Editing a minibinder against an N-6 DNA methylase

The target was an N-6 DNA methylase from Roseobacteraceae, possibly a single domain of it.

Target sequence: MPEMVGIALEEIGNGGCDFLGMAAGELEVLDAKLGQFFTPYEVSRMMAEISLTDVDEKIAEQGFITVQEPAAGAGGMLLAVADVIEGKGLNLETSIWIEAVELSRPTYHMCYVQCAARGLAGKIICGNSLSLEVFTGAYTAAASVFFAANVDPFAKQKEQAKQAAAQEAKREEQAEAERKDRLATLGDGPVISGQQLTLF

Starting binder: SRRRIMRALLAKVFERVAKKVEEGMDDEEVQNLANAIHIVFRGLPLAKDDDEFDDFIDFARDILVNDLGMDDDEFEDLIRSA

Modelled complex:
Amino acid sequence: MPEMVGIALEEIGNGGCDFLGMAAGELEVLDAKLGQFFTPYEVSRMMAEISLTDVDEKIAEQGFITVQEPAAGAGGMLLAVADVIEGKGLNLETSIWIEAVELSRPTYHMCYVQCAARGLAGKIICGNSLSLEVFTGAYTAAASVFFAANVDPFAKQKEQAKQAAAQEAKREEQAEAERKDRLATLGDGPVISGQQLTLF
Amino acid sequence: SRRRIMRALLAKVFERVAKKVEEGMDDEEVQNLANAIHIVFRGLPLAKDDDEFDDFIDFARDILVNDLGMDDDEFEDLIRSA
């Protein structure tokens, strides 16, 4: 287990996307490291880029997106998602909600530390996604920021205004939703399952 | 430079986190540590002037020394070598 956690940190630090470089908030550092050598992060970043192509439009429309990772590992895919979101100029703590599950307790610990420290809002669970058994879990600190932005003012006014306009907008966005739904991937309307981020 | 120092400190933080996870941590320790590190991460874009940089250094020292077992001399050497 320690080597797996250490490998994840080394891969992030040495690959094309340095978690520590992202922590510095510098996209330039990230770009400079992308071409060093093949890493799991480089693959995760490419997959996140593809999956989140139209995320700007979805977030403008829905306020946020959700990402589920039923086999999160140390959280590398979620970190790649975070990088894509911030690279688009979006506020990470308010734009995305994660739900991650990892079976191994040490790996769950690393996933929690990385995702929570990165500022990802959500819930991270040590458990078995197949049996739905939960051993332990916790919200990240950023979750409170997310709920303040997306539920408070939980402004019924904003939702009511959106609902009134949305009845009209849904009629005209039927065409966009049907086609663009494939680009935003399978999680467009409903909560995105981990299938998008766990390719088997 | 300041940016190199900040990166070196964060690299050391995650290096020591990986060791502590390997040795074993309880869930509360992991949560408290993640929250402390997040505070440091939030400081990185703001460390543009001397006061904000000093605040970042103080937070990083607190995490590395008080939470992750680094002594003060080791911390100062890390700063100096970056």

Every structure here was computed, and every verdict on binding is a prediction drawn from a modelled interface, not a measurement.

The first candidate combined F14I, E22W and V30Y and was a far poorer predicted binder than the starting design, our incumbent. In the binder's first helix, F14 had rested against target F19, L20 and M110, while E22 had no steady partner. In the second helix, V30 had met target H109 and Y112. The candidate could not be placed reliably, and no single edit could be blamed.

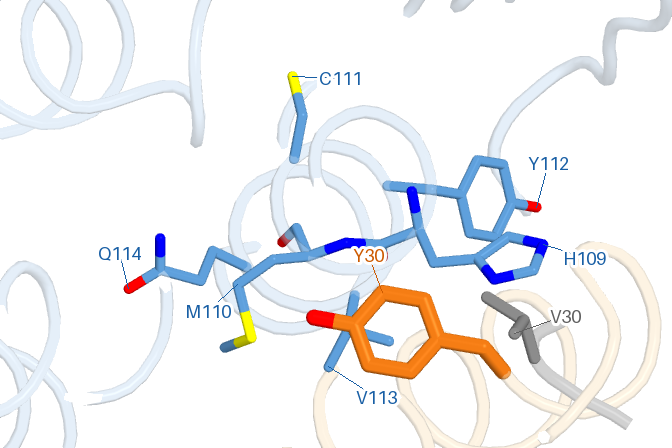
V30Y overlaid on the incumbent's pose near target H109 and Y112, with the old side chain gray, the new one orange and target residues blue. Dashes in these pictures mark polar contacts in a single prediction; some don't hold up in repeat predictions, and the text doesn't count them.

Next came F41R alone, giving a much poorer predicted binder. F41, in the binder's second helix, had lain against target F19 and A117. With arginine, no dependable pose emerged, plausibly because a charged group suits that nonpolar patch badly.

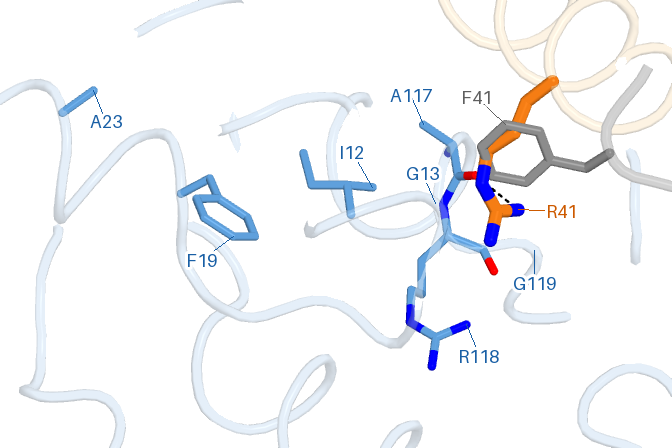
F41R near target F19, A23 and A117.

With F14L, the design became a far poorer predicted binder. Leucine kept the position hydrophobic, yet the docking became uncertain. The patch formed by target F19, L20 and M110 may need the breadth of a flat ring.

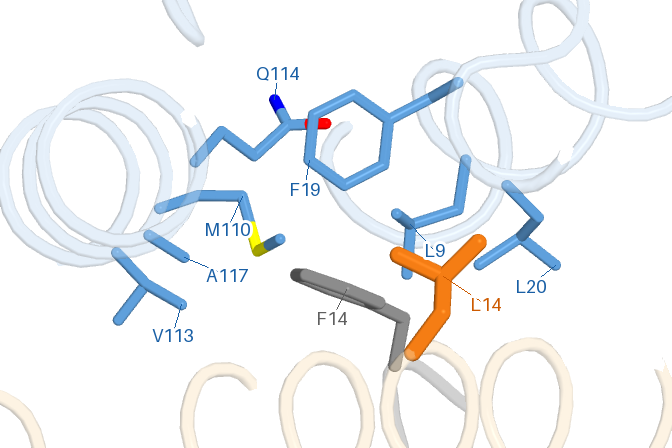
F14L overlaid on the incumbent's pose near target F19, L20 and M110.

D27S made for a much poorer predicted binder. From the binder's second helix, D27 had formed a salt bridge with target R105 and hydrogen bonds to H109 and T136. Serine is shorter and neutral, so it probably could not sustain that network, and no clear binding mode remained.

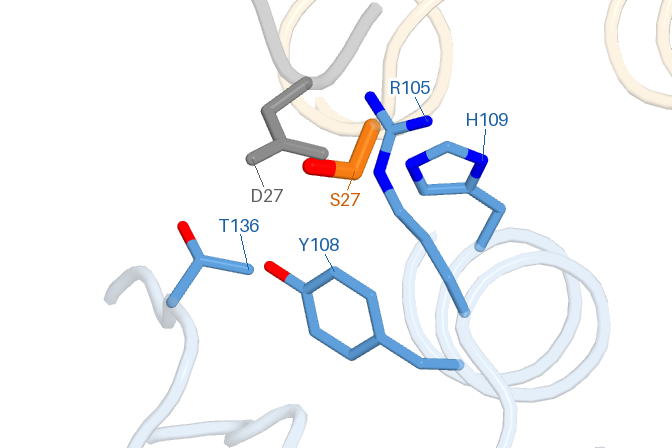
D27S overlaid on the incumbent's pose near target R105, H109 and T136.

The candidate carrying F14S, N35T and F41V was a far poorer predicted binder, with no trustworthy pose. Binder N35 had only grazed target A141. Both phenylalanines had leaned on target F19, so shrinking them was the likelier cause, though the edits were not separated.

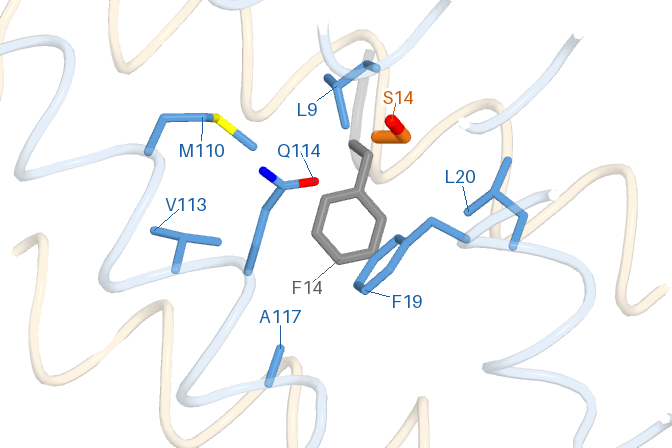
F14S overlaid on the incumbent's pose near target F19, L20 and M110.

D26F, Q31W and F41L together produced a much poorer predicted binder. Binder D26, in a loop, had brushed target R105 and H109, and Q31, in the second helix, had packed against Y112 and A138. The new rings may have crowded that surface, or leucine may have covered less than F41 did. The unresolved pose could not tell us which.

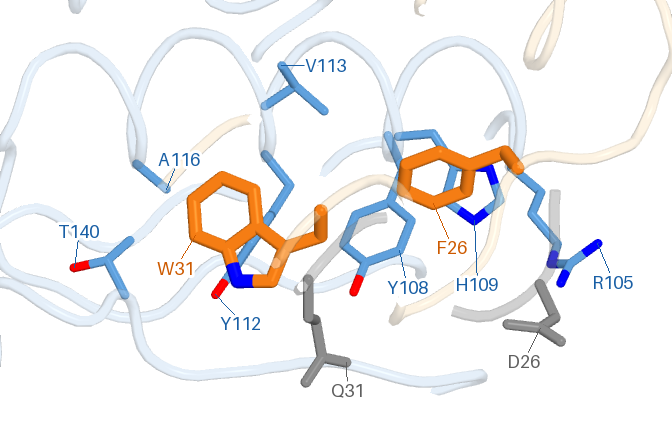
Q31W and D26F overlaid on the incumbent's pose near target R105, H109 and Y112.

Combining F14I, V21F and F41I yielded a far poorer predicted binder. V21, in the binder's first helix, had touched target P106 and H109. This candidate put a ring there while removing the rings beside target F19. All the new side chains were hydrophobic, yet its placement was unreliable, suggesting that shape mattered too.

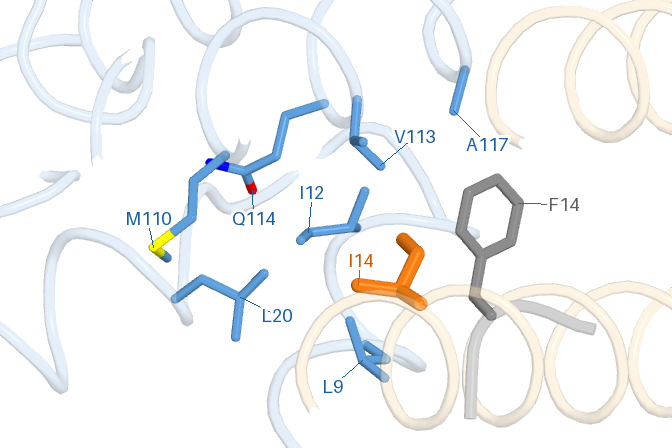
F14I near target L20, M110 and V113.

With R3N, E22Y and Q31L, the candidate was a poorer predicted binder, though the drop was smaller than the earlier ones. Binder R3 and E22 had no lasting contacts, whereas Q31 had lain against target Y112 and A138. That made Q31L a natural suspect, but the pose was too uncertain to confirm it.

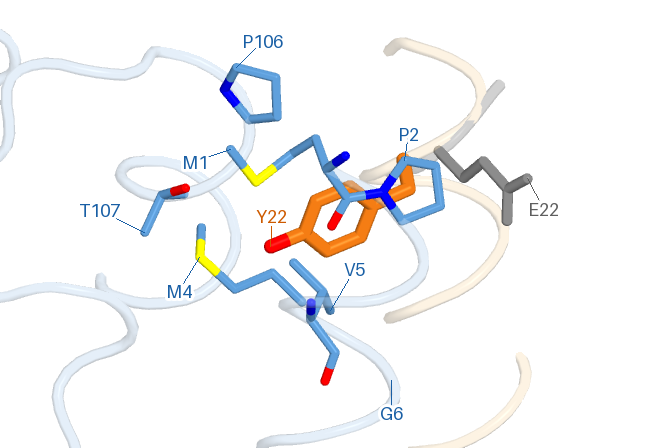
E22Y overlaid on the incumbent's pose near target V5, P106 and T107.

R7K, A18M and V30F gave a much poorer predicted binder that found no convincing pose. In the binder's first helix, R7 had formed a salt bridge with target D18, and A18 had no regular partner. Lysine kept the charge but shortened the reach, and a ring at binder position 30 may have been too bulky beside target H109 and Y112. Neither explanation was tested alone.

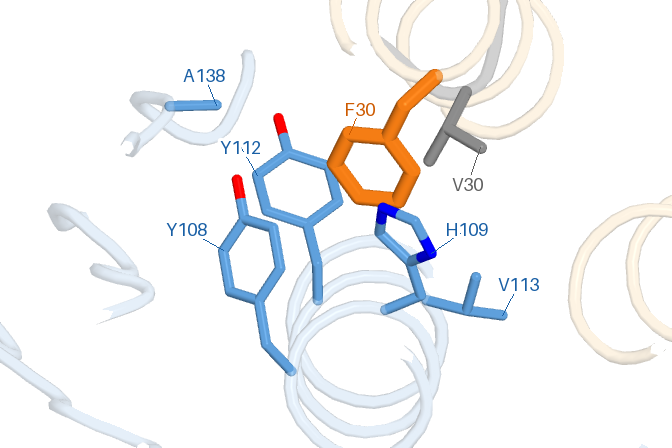
V30F near target H109, Y112 and V113.

The single edit D27N left a far poorer predicted binder, again without a settled pose. Asparagine is about the size of aspartate and can still hydrogen-bond, but it cannot form the salt bridge with target R105. Together with the serine result, this suggested that the negative charge mattered.

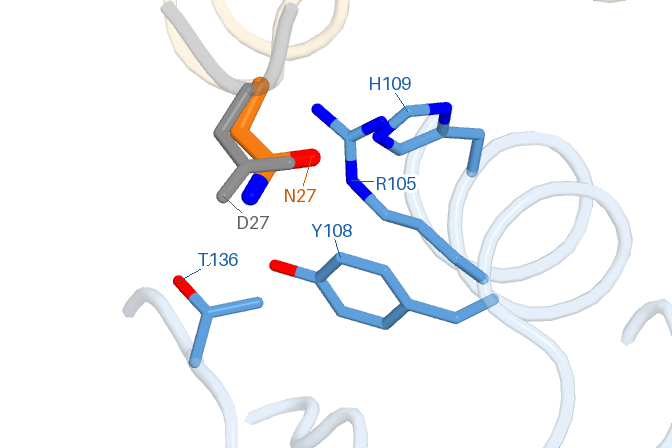
D27N overlaid on the incumbent's pose near target R105, H109 and T136.

A candidate with R7T, A11S and D27E was a much poorer predicted binder and could not be docked with confidence. Binder A11 had made no steady contact. Glutamate kept the charge facing target R105, but its extra length may have misaligned the bonds to H109 and T136. Threonine also removed the charge facing target D18, so the cause stayed open.

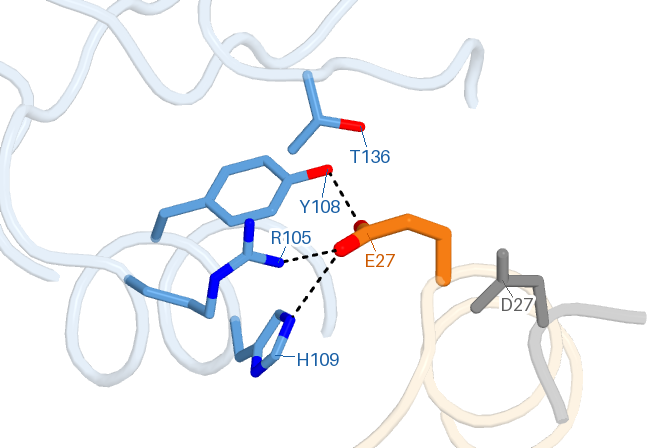
D27E near target R105, H109 and T136.

R7A by itself made the design a far poorer predicted binder. Alanine cannot pair with target D18, and the pose became doubtful. The starting design therefore seemed to depend on this arginine.

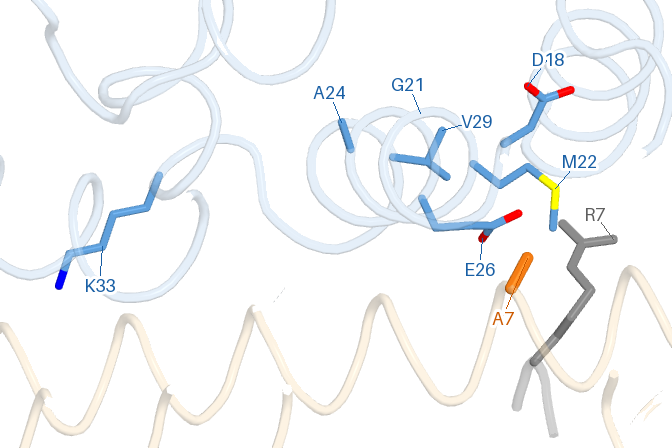
R7A near target D18, M22 and E26.

F14Y, V17A and V21K, all in the first helix, resulted in a much poorer predicted binder. Tyrosine added a hydroxyl by target F19, L20 and M110. Alanine trimmed the side chain that had met target V113, and lysine brought charge toward P106 and H109. Any of these could have spoiled the nonpolar packing, and no reliable pose was available to distinguish them.

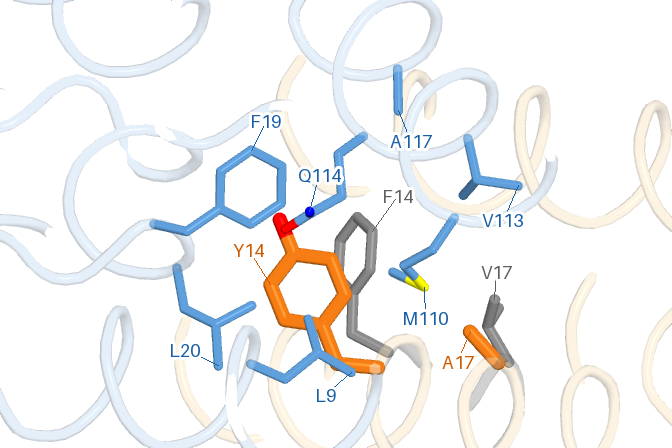
F14Y and V17A overlaid on the incumbent's pose near target F19, M110 and V113.

The candidate with L10I, A11I and V21I was a better predicted binder and became the incumbent. Binder positions 10 and 11 had lacked steady contacts, but now I10 met target F19 and I11 met A23. I21 kept valine's contacts with target P106 and H109 and also reached M110. The pose shifted, and binder R7 gained a salt bridge with target E26. Broader hydrophobic coverage probably helped, although the credit belonged to the set, and all three edits were carried forward.

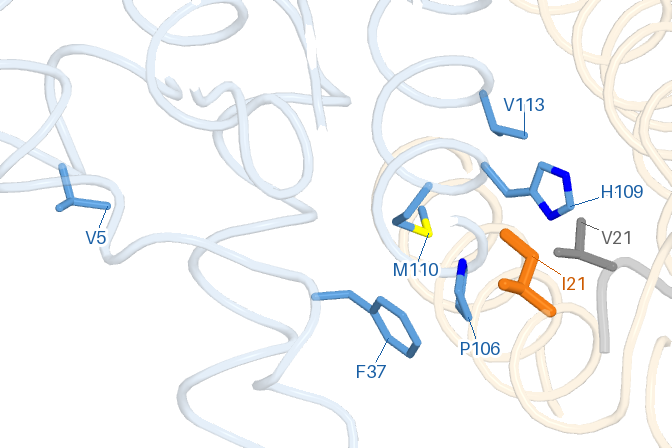
V21I near target P106, H109 and M110.

I21L, made on that new incumbent, was a far poorer predicted binder. Leucine still touched target H109 and M110 but lost P106. As the pose moved, binder I11 left target A23, and binder F14 left M110 and Q114. Binder F14 gained target F19, and binder R3 paired with target E11, evidently without making up the loss. Leucine and isoleucine are isomers, so branching near the backbone, which valine also has, seemed to suit this site. I21 stayed.

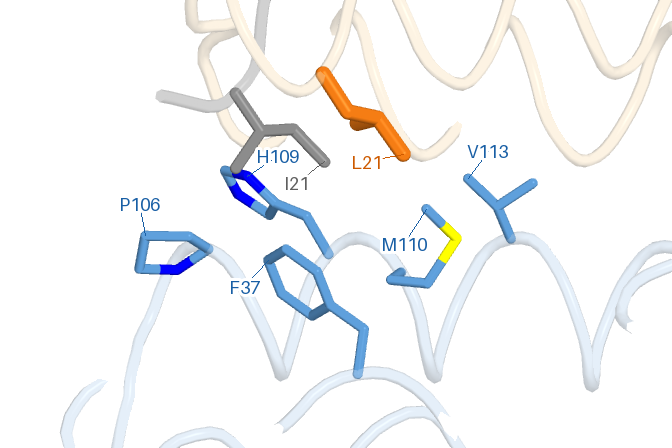
I21L near target P106, H109 and M110.

H38Y gave a better predicted binder and was kept. In the incumbent's second helix, H38 had packed against target A117 and hydrogen-bonded to the backbone of A116 and A117. Tyrosine gave up those bonds, hydrogen-bonded to target E93, and spread across A117, G119, A141 and A142. These small residues plausibly left room for a larger ring with a polar tip. The pose shifted, bringing binder F14 onto target F19 and binder D27 against T136. Meanwhile, binder R7, I11 and F14 lost target E26, A23 and L20, respectively.

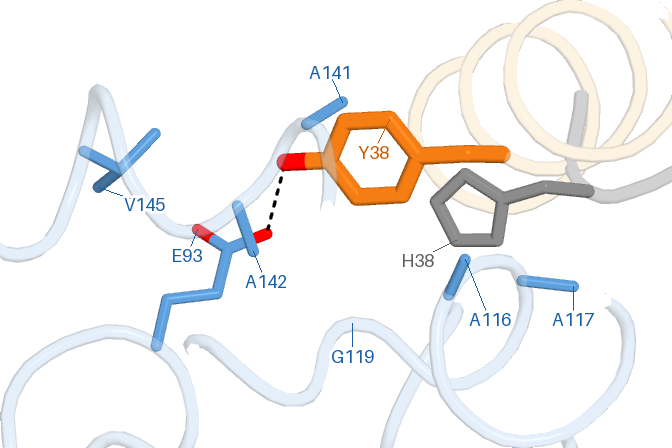
H38Y near target E93, A117, G119, A141 and A142.

That candidate was the best overall, carrying L10I, A11I, V21I and H38Y. It was a far better predicted binder than the start, with a confidently modelled interface.

Final binder: SRRRIMRALIIKVFERVAKKIEEGMDDEEVQNLANAIYIVFRGLPLAKDDDEFDDFIDFARDILVNDLGMDDDEFEDLIRSA

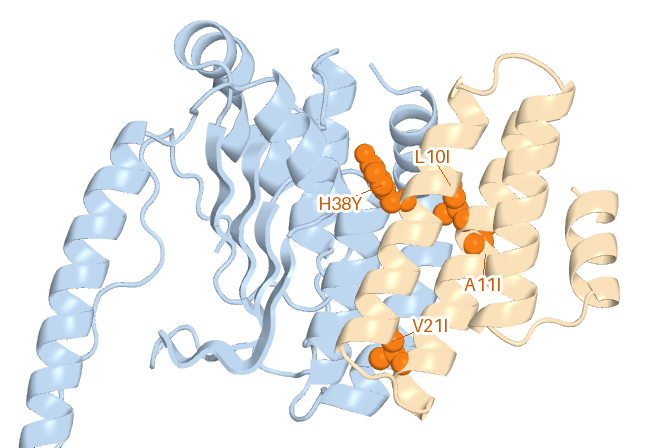
The whole final complex, with the target pale blue, the binder pale orange and side chains that differ from the start as orange spheres.

So what did this target want? The predictions favored close packing along its helix from P106 to A117. From the binder's first helix, that meant an aromatic F14 against target F19, V113 and Q114, a compact V17 against V113, and a beta-branched I21 against P106, H109 and M110. From the second, binder V30, Q31 and A34 gathered around target Y112, and binder I37 covered target A117.

Polar contacts flanked that packing. The predictions favored a short, negative D27 on the binder facing target R105, H109 and T136. They also favored a tyrosine at binder position 38 reaching target E93, which formed a salt bridge with binder R42 as well.

They disfavored neutralizing binder D27, replacing F14, or putting leucine at position 21. Large rings at binder positions 30 and 31 also fared badly, though only in combined edits. Removing binder R7 or making F41 an arginine was costly in the starting design, but neither residue was among the final model's main contacts, so their importance may depend on the pose.